The target, a peptidase inhibitor family I36 protein from Streptomyces: MRRAVHIKAAATALAGAAAFCLLKPAPAVASTAYGCDWPKVCFYLTGDDWSRRAPTAGYEDITRHFQELGPRSKGADWVFNSRNDDRALIRYTFGGRTGEVCLGPNKSLSLGAHTTVTHIKIEDSRAC

The starting design, an antibody Fv: VH: QVQLVQSGAEVKKPGSSVKVSCKASGYTFDNHFYNWVRQAPGQGLEWMGRVNDDYSLRDYAEKFKKRVTITADKSTSTAYMELSSLRSEDTAVYYCARSLNLDGEIDYWGQGTLVTVSS VL: EIVLTQSPDFQSVTPKEKVTITCSANSAAYYMYWYQQKPDQSPKLWVHGASKLASGVPSRFSGSGSGTDFTLTINSLEAEDAATYYCHHGELFYSTFGGGTKVEIK

This is the structural model for those sequences.
């Protein structure tokens, strides 16, 4: 038997003869990857921060309105959504124009050098 | 190792639709963008639109916006482009093309699918 | 929507000579990509960020420019460089290509 935990691994817990009476799903592996603790949506200012699994900011509140990103998240090169059942709407600018992308549960997004993330809204819905 | 393998050539009548597939392999399909670009015989490249794998971003060129639908199916690692109301000027090679991020830089192209619309 | 105009449409060049290809935008482009396409093949990324060569591209190629005017240069043309070259600008909601420049060996 091996642990696929954590996060979202299943395998926490799906095995024979005895004793796994607790059927709580393991956290998906992706929400333990990249240094992002569930239930955060984590931002990584640089590709080095991403590679080192070192988020520079995290957000976890479900809100009705977009939240402006702070200095440790605005302009991040990567975003990872560690949540299992909630989407994150990410607002960004590109050459002075505004765009929006939906980041589903357990997904990551590379923004690139010409895109500046500016706002987040976490919603209690998993579907993009 | 990265591959984008497209469906085979098609011959269509004017007014019909075509749906071209693009199966990705050699990498994790998620977190990428799939563009469609066409090239009429002897002509240049023309961008049609793009989608990412979980529908988070979907953009269409204005010229095609009312006739094209671009989709992705992550369970089969396949992107699709459907073009309706075909005309003879839609005769072209249709490419799928992968972008790394929101900047739109294309790093890998499929082999192309010839669609011929005979009048 | 931005329009990219490439010049020339076609050039036939003696081996070892310099090739210059221009791409002009009708409004400021924040960056430019270049692609090489050989007959009956898919395009390949050649230059990104206006001046950075893609992996495996020979150093005889260079890209330059900003704003509205961009250039791809082959300092000493080799036979394998015969191809059509396209400039490409990606925008937030669309992308666009130049009309292409076909380069042949004389």

The site was a patch of strands and loops. The heavy chain covered the target's Lys107 to His114 stretch, which offered hydrophobic side chains and backbone groups for hydrogen bonding. The light chain lay against target Tyr92, Phe94, Gly95 and His114.

Residues are numbered sequentially along each chain. All structures and binding changes here were predicted by computer, not observed in experiments.

## Mutant 1

Heavy-chain His32Tyr and Asn101Gly came with light-chain Leu92Pro and Ser95Phe. The mutant ranked far higher than the start and became the best design so far, carrying all four edits forward.

Heavy-chain Asn101 had rested against target Ser110, Leu111 and Gly112, whereas glycine only grazed Leu109 and Ser110. Light-chain position 92 moved from target Tyr92 to Phe94 and Thr115. The other two positions made no lasting contact before or after.

The antibody shifted, and heavy-chain Tyr55 and Ser56 gained hydrogen bonds to the backbones of target Cys102 and Cys128. Glycine loosens a loop and proline stiffens one, so reshaped loops may have improved the fit, though no single edit could be credited.

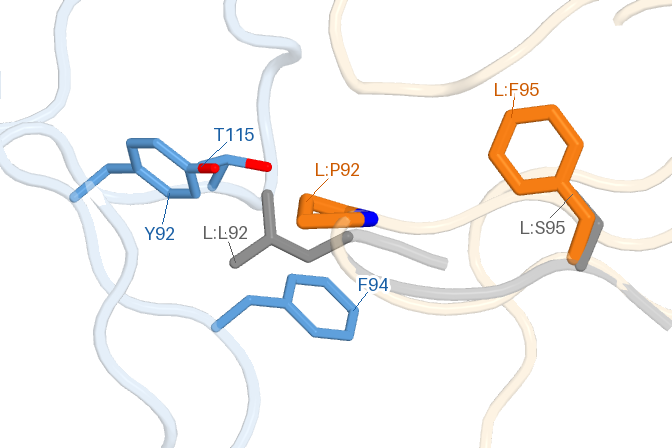
Light-chain Leu92Pro and Ser95Phe, with old side chains in gray overlaid on the new pose, new ones in orange, and target Tyr92, Phe94 and Thr115 in blue. The close-ups each come from a single predicted structure, whose polar contacts are dashed; a bond that most other predictions lack is treated as absent in the text.

## Mutant 2

With heavy-chain Asp54Asn and Tyr55Ile and light-chain Gly90Ser, the design ranked far higher than mutant 1. All three edits were kept, making this the best design so far.

Heavy-chain Asp54 had formed a salt bridge with target Lys107. As the antibody shifted again, neutral Asn54 lay against that lysine and hydrogen-bonded to the backbones of target Gly104 and Ser108. Unlike aspartate, asparagine has a side chain that can donate hydrogen bonds, which may have suited this exposed backbone.

Heavy-chain Ile55 gave up tyrosine's hydrogen bonds but nestled against hydrophobic target Val101, Cys102, Leu103 and Leu109. Light-chain Ser90 only brushed target Phe94.

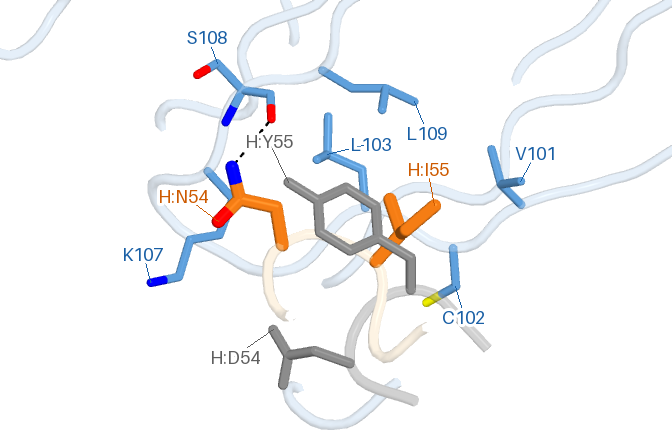
Heavy-chain Tyr55Ile and Asp54Asn with target Val101 to Leu103 and Lys107 to Leu109.

## Mutant 3

Heavy-chain Asn31Ser, Asn54Gln and Gly101Gln, plus light-chain Phe93Val, ranked far lower than the best design so far.

Heavy-chain Ser31 kept the hydrogen bond to target Ser108 but no longer reached Trp78, and light-chain Val93 fell short of target Val101. Heavy-chain Gln101 gained a bond to the backbone of target Leu111, while its neighbors Leu102 and Asp103 lost bonds to target Leu111 and Ala113. The new contact may have come at their expense.

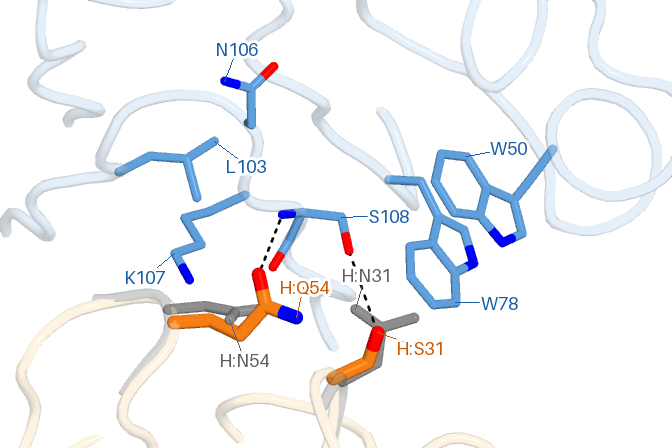
Heavy-chain Asn54Gln and Asn31Ser with target Trp78, Lys107 and Ser108.

## Mutant 4

This mutant combined heavy-chain Ile55Tyr and Asp103Tyr with light-chain Tyr31Thr. It ranked much lower.

Heavy-chain Asp103 had hydrogen-bonded to the target's backbone at Ala113, His114 and Thr115, and to the Thr115 side chain. Tyrosine lost the Thr115 bonds. Light-chain Thr31 left target Phe94 and His114, where the old ring had rested. The antibody shifted, and the backbone bonds restored by heavy-chain Tyr55 evidently did not compensate.

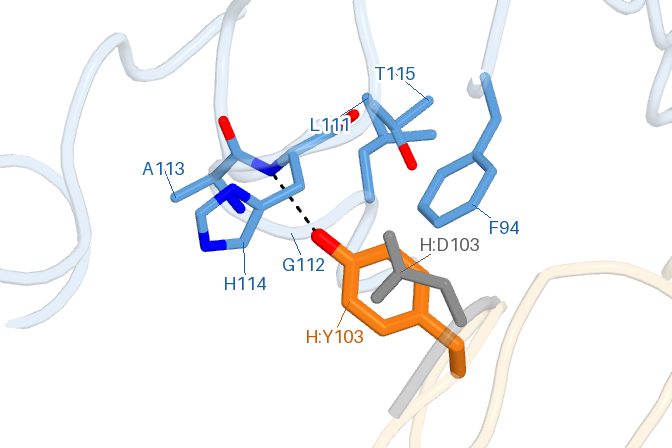
Heavy-chain Asp103Tyr with target Phe94 and Leu111 to Thr115.

## Mutant 5

Heavy-chain Gly101Phe joined light-chain Tyr31Gly, Glu91Tyr and Pro92Gly, and the result ranked far lower.

Replacing light-chain Glu91 removed a salt bridge to target Arg97, and the new tyrosine met target Gly95 instead. The two glycines surrendered most of their positions' packing against target Tyr92, Phe94 and His114. Uncovering those rings probably hurt. Heavy-chain Phe101 lay along target Ser110 to Gly112, but heavy-chain Leu102 lost its backbone bond to target Leu111.

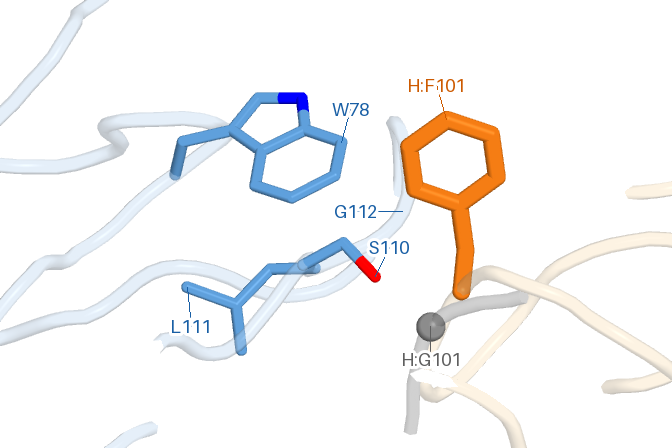
Heavy-chain Gly101Phe with target Trp78, Ser110, Leu111 and Gly112.

## Mutant 6

The edits were heavy-chain Asn54Ser and light-chain Tyr30Asp, Tyr31Arg and Tyr33Phe. Together they ranked much lower.

Heavy-chain Ser54 still touched target Lys107 but lacked asparagine's bonds to Gly104 and Ser108, a plausible cost. Light-chain Asp30 and Phe33 had no stable partners, although Arg31 stayed against target Phe94 and hydrogen-bonded to His114. Heavy-chain Leu102 and Asp103 also lost bonds to the target's backbone.

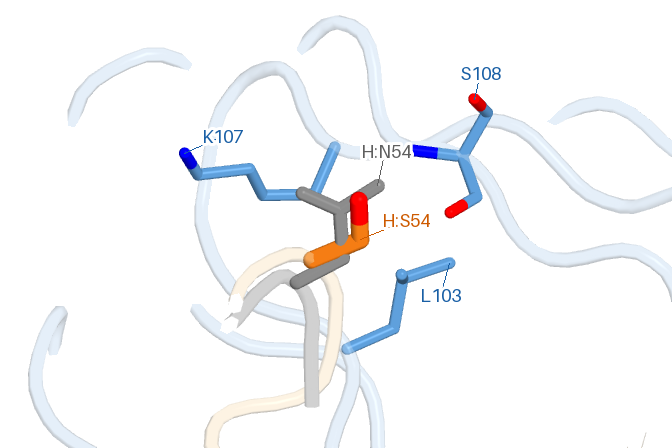
Heavy-chain Asn54Ser with target Leu103, Lys107 and Ser108.

## Mutant 7

Carrying heavy-chain Phe33Ile and Ile55Leu and light-chain Ser90Arg, this mutant ranked far lower.

Heavy-chain Phe33 and Ile55 had both leaned on target Leu109, and light-chain Ser90 had sat at the edge of target Phe94. The mutant could not be placed reliably on the target, so there were no new contacts to explain the drop.

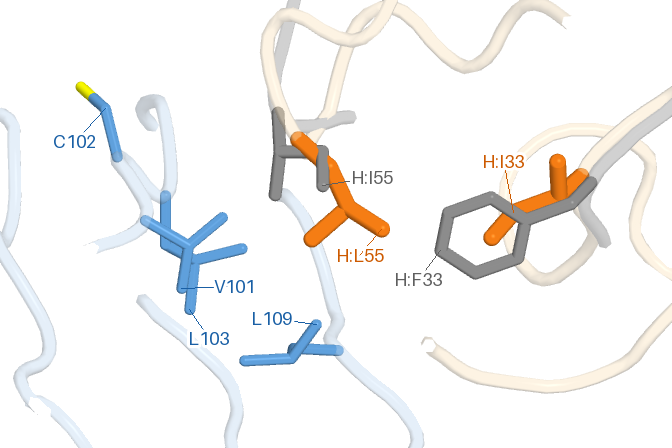
Heavy-chain Ile55Leu and Phe33Ile with target Val101, Cys102, Leu103 and Leu109.

## Mutant 8

Heavy-chain Gly101His and Asp103Thr came with light-chain Tyr31Arg. The mutant ranked about level with the best design so far, and its edits were not kept.

Heavy-chain Thr103 retained hydrogen bonds to target Ala113 and Thr115 and added bonds to the Leu111 backbone, while heavy-chain His101 bonded to target Ser110. Light-chain Arg31 met target Ala113 in place of Phe94 and His114. The new polar contacts may have balanced the losses. In this combination, at least, none of the three old residues was indispensable.

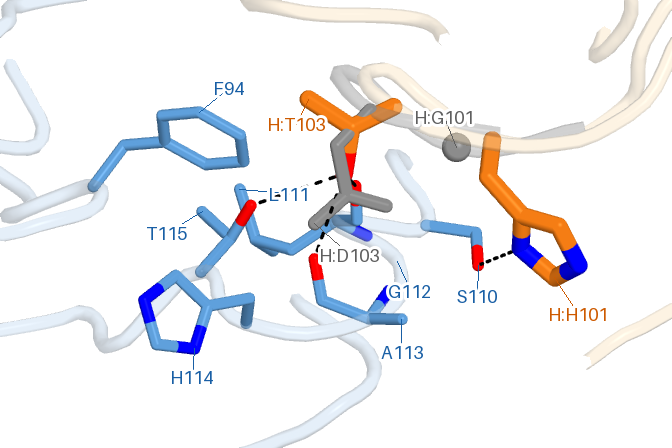
Heavy-chain Asp103Thr and Gly101His with target Phe94 and Ser110 to Thr115.

## Mutant 9

Heavy-chain Ser56Asn, Leu100Phe and Asp103Phe, with light-chain Tyr31Arg, ranked far lower.

Heavy-chain Leu100 had lain against target Trp78 and Ser110, and heavy-chain Ser56 against target Cys128. Phenylalanine at heavy-chain 103 could offer no side-chain hydrogen bonds to the target's loop, but without a dependable structure that explanation remained a guess.

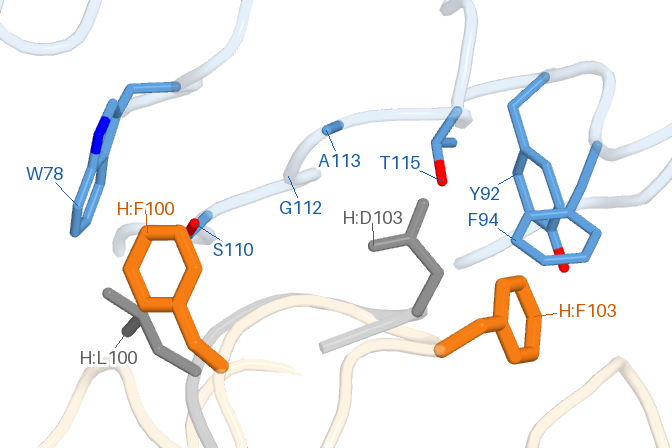
Heavy-chain Asp103Phe and Leu100Phe with target Trp78, Phe94, Ser110 and Thr115.

## Mutant 10

Next came heavy-chain Asn54Gln and Ser56Trp and light-chain Tyr31Gln and Pro92Phe. The design ranked much lower.

Heavy-chain Gln54, one carbon longer than asparagine, lost the backbone bond to target Gly104, as in mutant 3. Its neighbor Ile55 slipped off target Cys102 and Leu103, and light-chain Gln31 lost target Phe94. The large rings at heavy-chain 56 and light-chain 92 found no new partners, so their bulk seemed to add little.

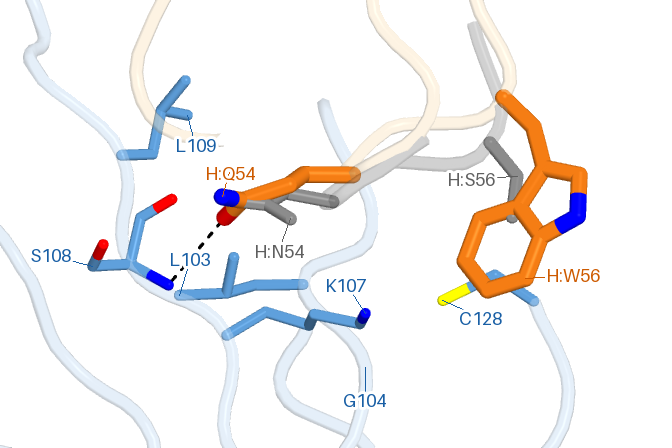
Heavy-chain Asn54Gln and Ser56Trp with target Gly104, Lys107, Ser108 and Cys128.

## Mutant 11

Combining heavy-chain Leu100Thr and Gly101Gln with light-chain Tyr31Asn and Pro92Leu gave a design that ranked far lower.

Heavy-chain Thr100 and Asn31 were both out of contact with target Trp78, and light-chain Asn31 held target His114 but not Phe94. Light-chain Leu92 kept proline's partners. Lost packing on the target's aromatic rings may have outweighed a new hydrogen bond from heavy-chain Gln101 to target Ser110.

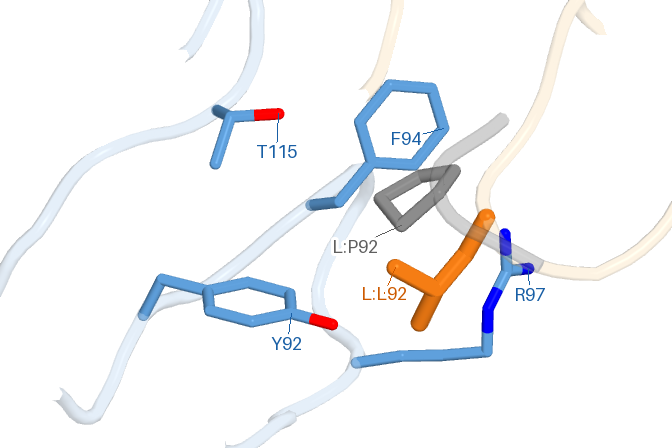
Light-chain Pro92Leu with target Tyr92, Phe94, Arg97 and Thr115.

## Mutant 12

Asn54Asp, Ile55Leu and Gly101Asn were all heavy-chain edits. The mutant ranked much lower.

In the heavy chain, Asp54 regained its salt bridge with target Lys107 but lost the bonds to Gly104 and Ser108. Leu55, branched differently from isoleucine, missed target Cys102, and Asn101 touched only target Gly112. The result suggested that charge pairing was a poor substitute for backbone bonding here, although the edits were not tested separately.

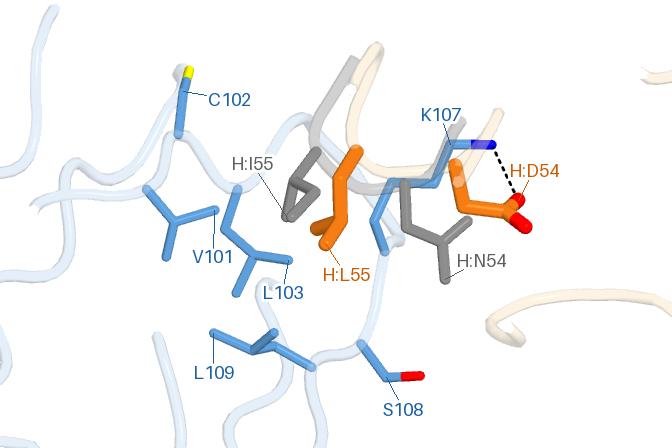
Heavy-chain Ile55Leu and Asn54Asp with target Val101 to Leu103 and Lys107 to Leu109.

## Mutant 13

With heavy-chain Phe33Leu, Asn54Asp and Asp103Ser, the design ranked far lower.

The antibody shifted. Heavy-chain Leu33 failed to reach target Leu109, and heavy-chain Asp54 again exchanged backbone bonds for the salt bridge. Heavy-chain Ser103 merely skimmed target Leu111, Gly112 and Thr115, suggesting that a hydroxyl alone did not guarantee the bonds threonine had made in mutant 8.

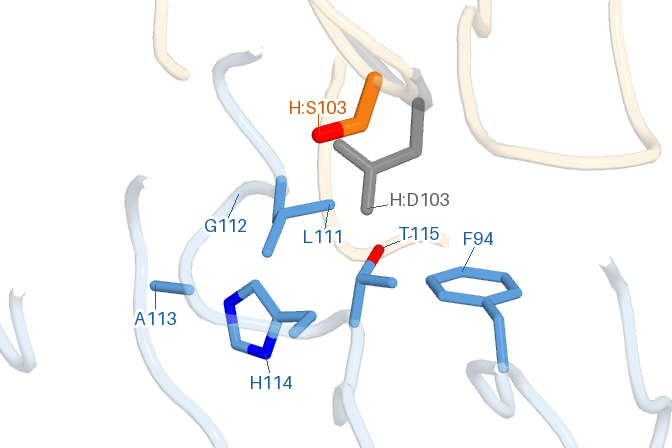
Heavy-chain Asp103Ser with target Phe94 and Leu111 to Thr115.

## Mutant 14

Heavy-chain Ser56Gly and Leu102Phe accompanied light-chain Tyr31Phe and Phe93Ile. This combination ranked much lower.

Heavy-chain Leu102 had sat among target Tyr92, Val101 and Leu111 while pairing its backbone with Ser110 and Leu111. Light-chain Phe93 had also covered target Val101. A rigid ring in leucine's place might have crowded this spot, but no trustworthy arrangement emerged to show it.

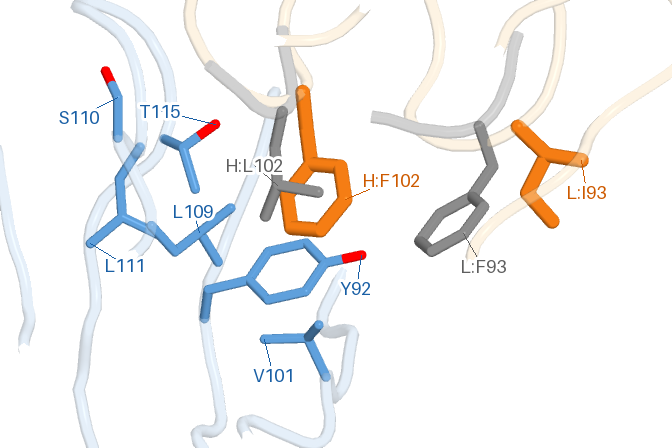
Heavy-chain Leu102Phe and light-chain Phe93Ile with target Tyr92, Val101 and Leu111.

## Mutant 15

Heavy-chain Asn31Thr, together with light-chain Tyr31Lys and Glu91Lys, ranked far lower.

Light-chain Lys91 still touched target Phe94, but reversing the charge removed the salt bridge to Arg97, a likely penalty. Light-chain Lys31 kept only target His114. Heavy-chain Thr31 lost both the contact with target Trp78 and the hydrogen bond to Ser108.

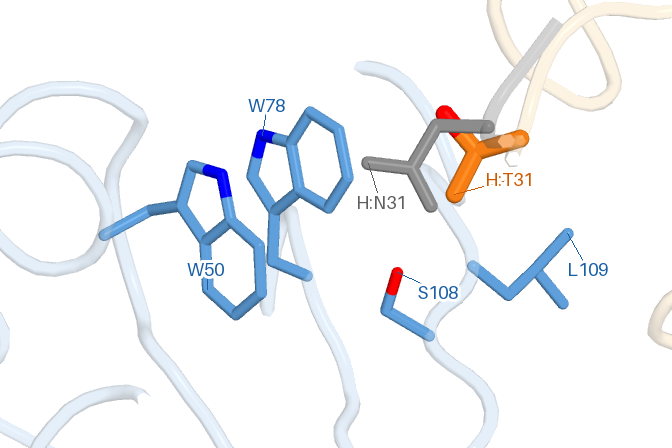
Heavy-chain Asn31Thr with target Trp50, Trp78, Ser108 and Leu109.

## Mutant 16

Heavy-chain Ile55Pro and Asp103Phe were paired with light-chain Tyr31Phe. The mutant ranked far lower.

Heavy-chain Pro55 left the hydrophobic patch around target Val101, and neighboring Asn54 lost its backbone bonds as the antibody shifted. Heavy-chain Phe103 scarcely reached target Thr115. Light-chain Phe31 kept tyrosine's contacts, so the heavy-chain edits were the likelier cause.

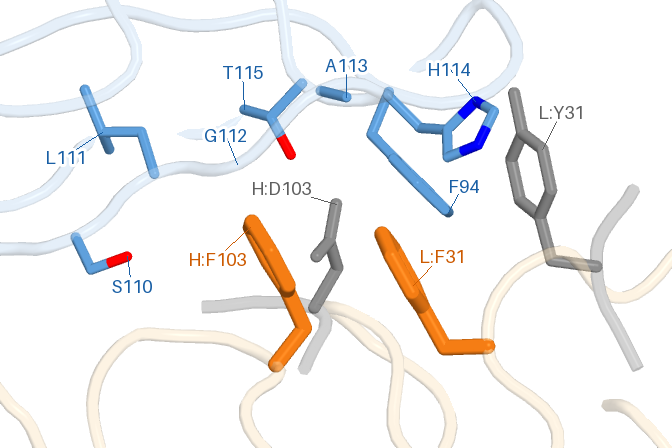
Heavy-chain Asp103Phe and light-chain Tyr31Phe with target Phe94, His114 and Thr115.

## What this target wants

The best design overall was mutant 2, which ranked far higher than the start: VH: QVQLVQSGAEVKKPGSSVKVSCKASGYTFDNYFYNWVRQAPGQGLEWMGRVNDNISLRDYAEKFKKRVTITADKSTSTAYMELSSLRSEDTAVYYCARSLGLDGEIDYWGQGTLVTVSS VL: EIVLTQSPDFQSVTPKEKVTITCSANSAAYYMYWYQQKPDQSPKLWVHGASKLASGVPSRFSGSGSGTDFTLTINSLEAEDAATYYCHHSEPFYFTFGGGTKVEIK

It carried heavy-chain His32Tyr, Asp54Asn, Tyr55Ile and Asn101Gly, and light-chain Gly90Ser, Leu92Pro and Ser95Phe.

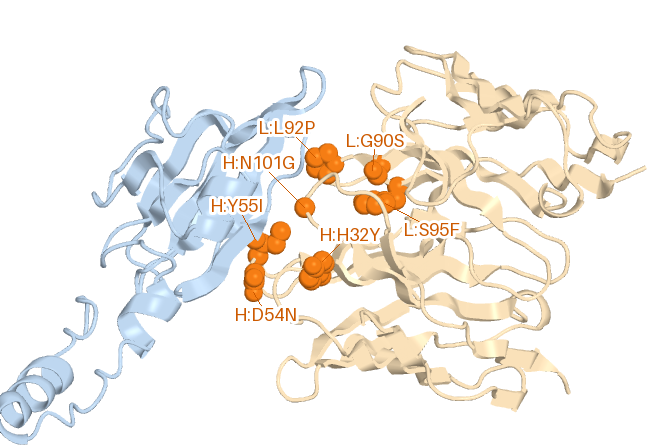
The final complex, with the target pale blue, the antibody pale orange and side chains changed from the start as orange spheres.

The predictions favored hydrogen bonds to the target's backbone, flanked by close hydrophobic packing. Because edits always came in groups, the preferences at individual positions were inferences.

In the heavy chain, they favored a short neutral amide, Asn54, beside target Gly104 and Ser108, and branched Ile55 on the patch around target Val101. Leu102 supplied both packing and backbone pairing, and position 103 suited a compact hydrogen-bonding residue, aspartate or perhaps threonine. Heavy-chain Asn31 and Leu100 covered target Trp78, and heavy-chain Phe33 covered target Leu109.

In the light chain, they favored Tyr31 and Pro92 against the target's aromatic rings, and acidic Glu91 opposite target Arg97.

Edits to avoid, on this evidence, were aromatic rings at heavy-chain 103, proline at heavy-chain 55, a positive charge at light-chain 91, and trading the backbone bonds of heavy-chain Asn54 for a salt bridge.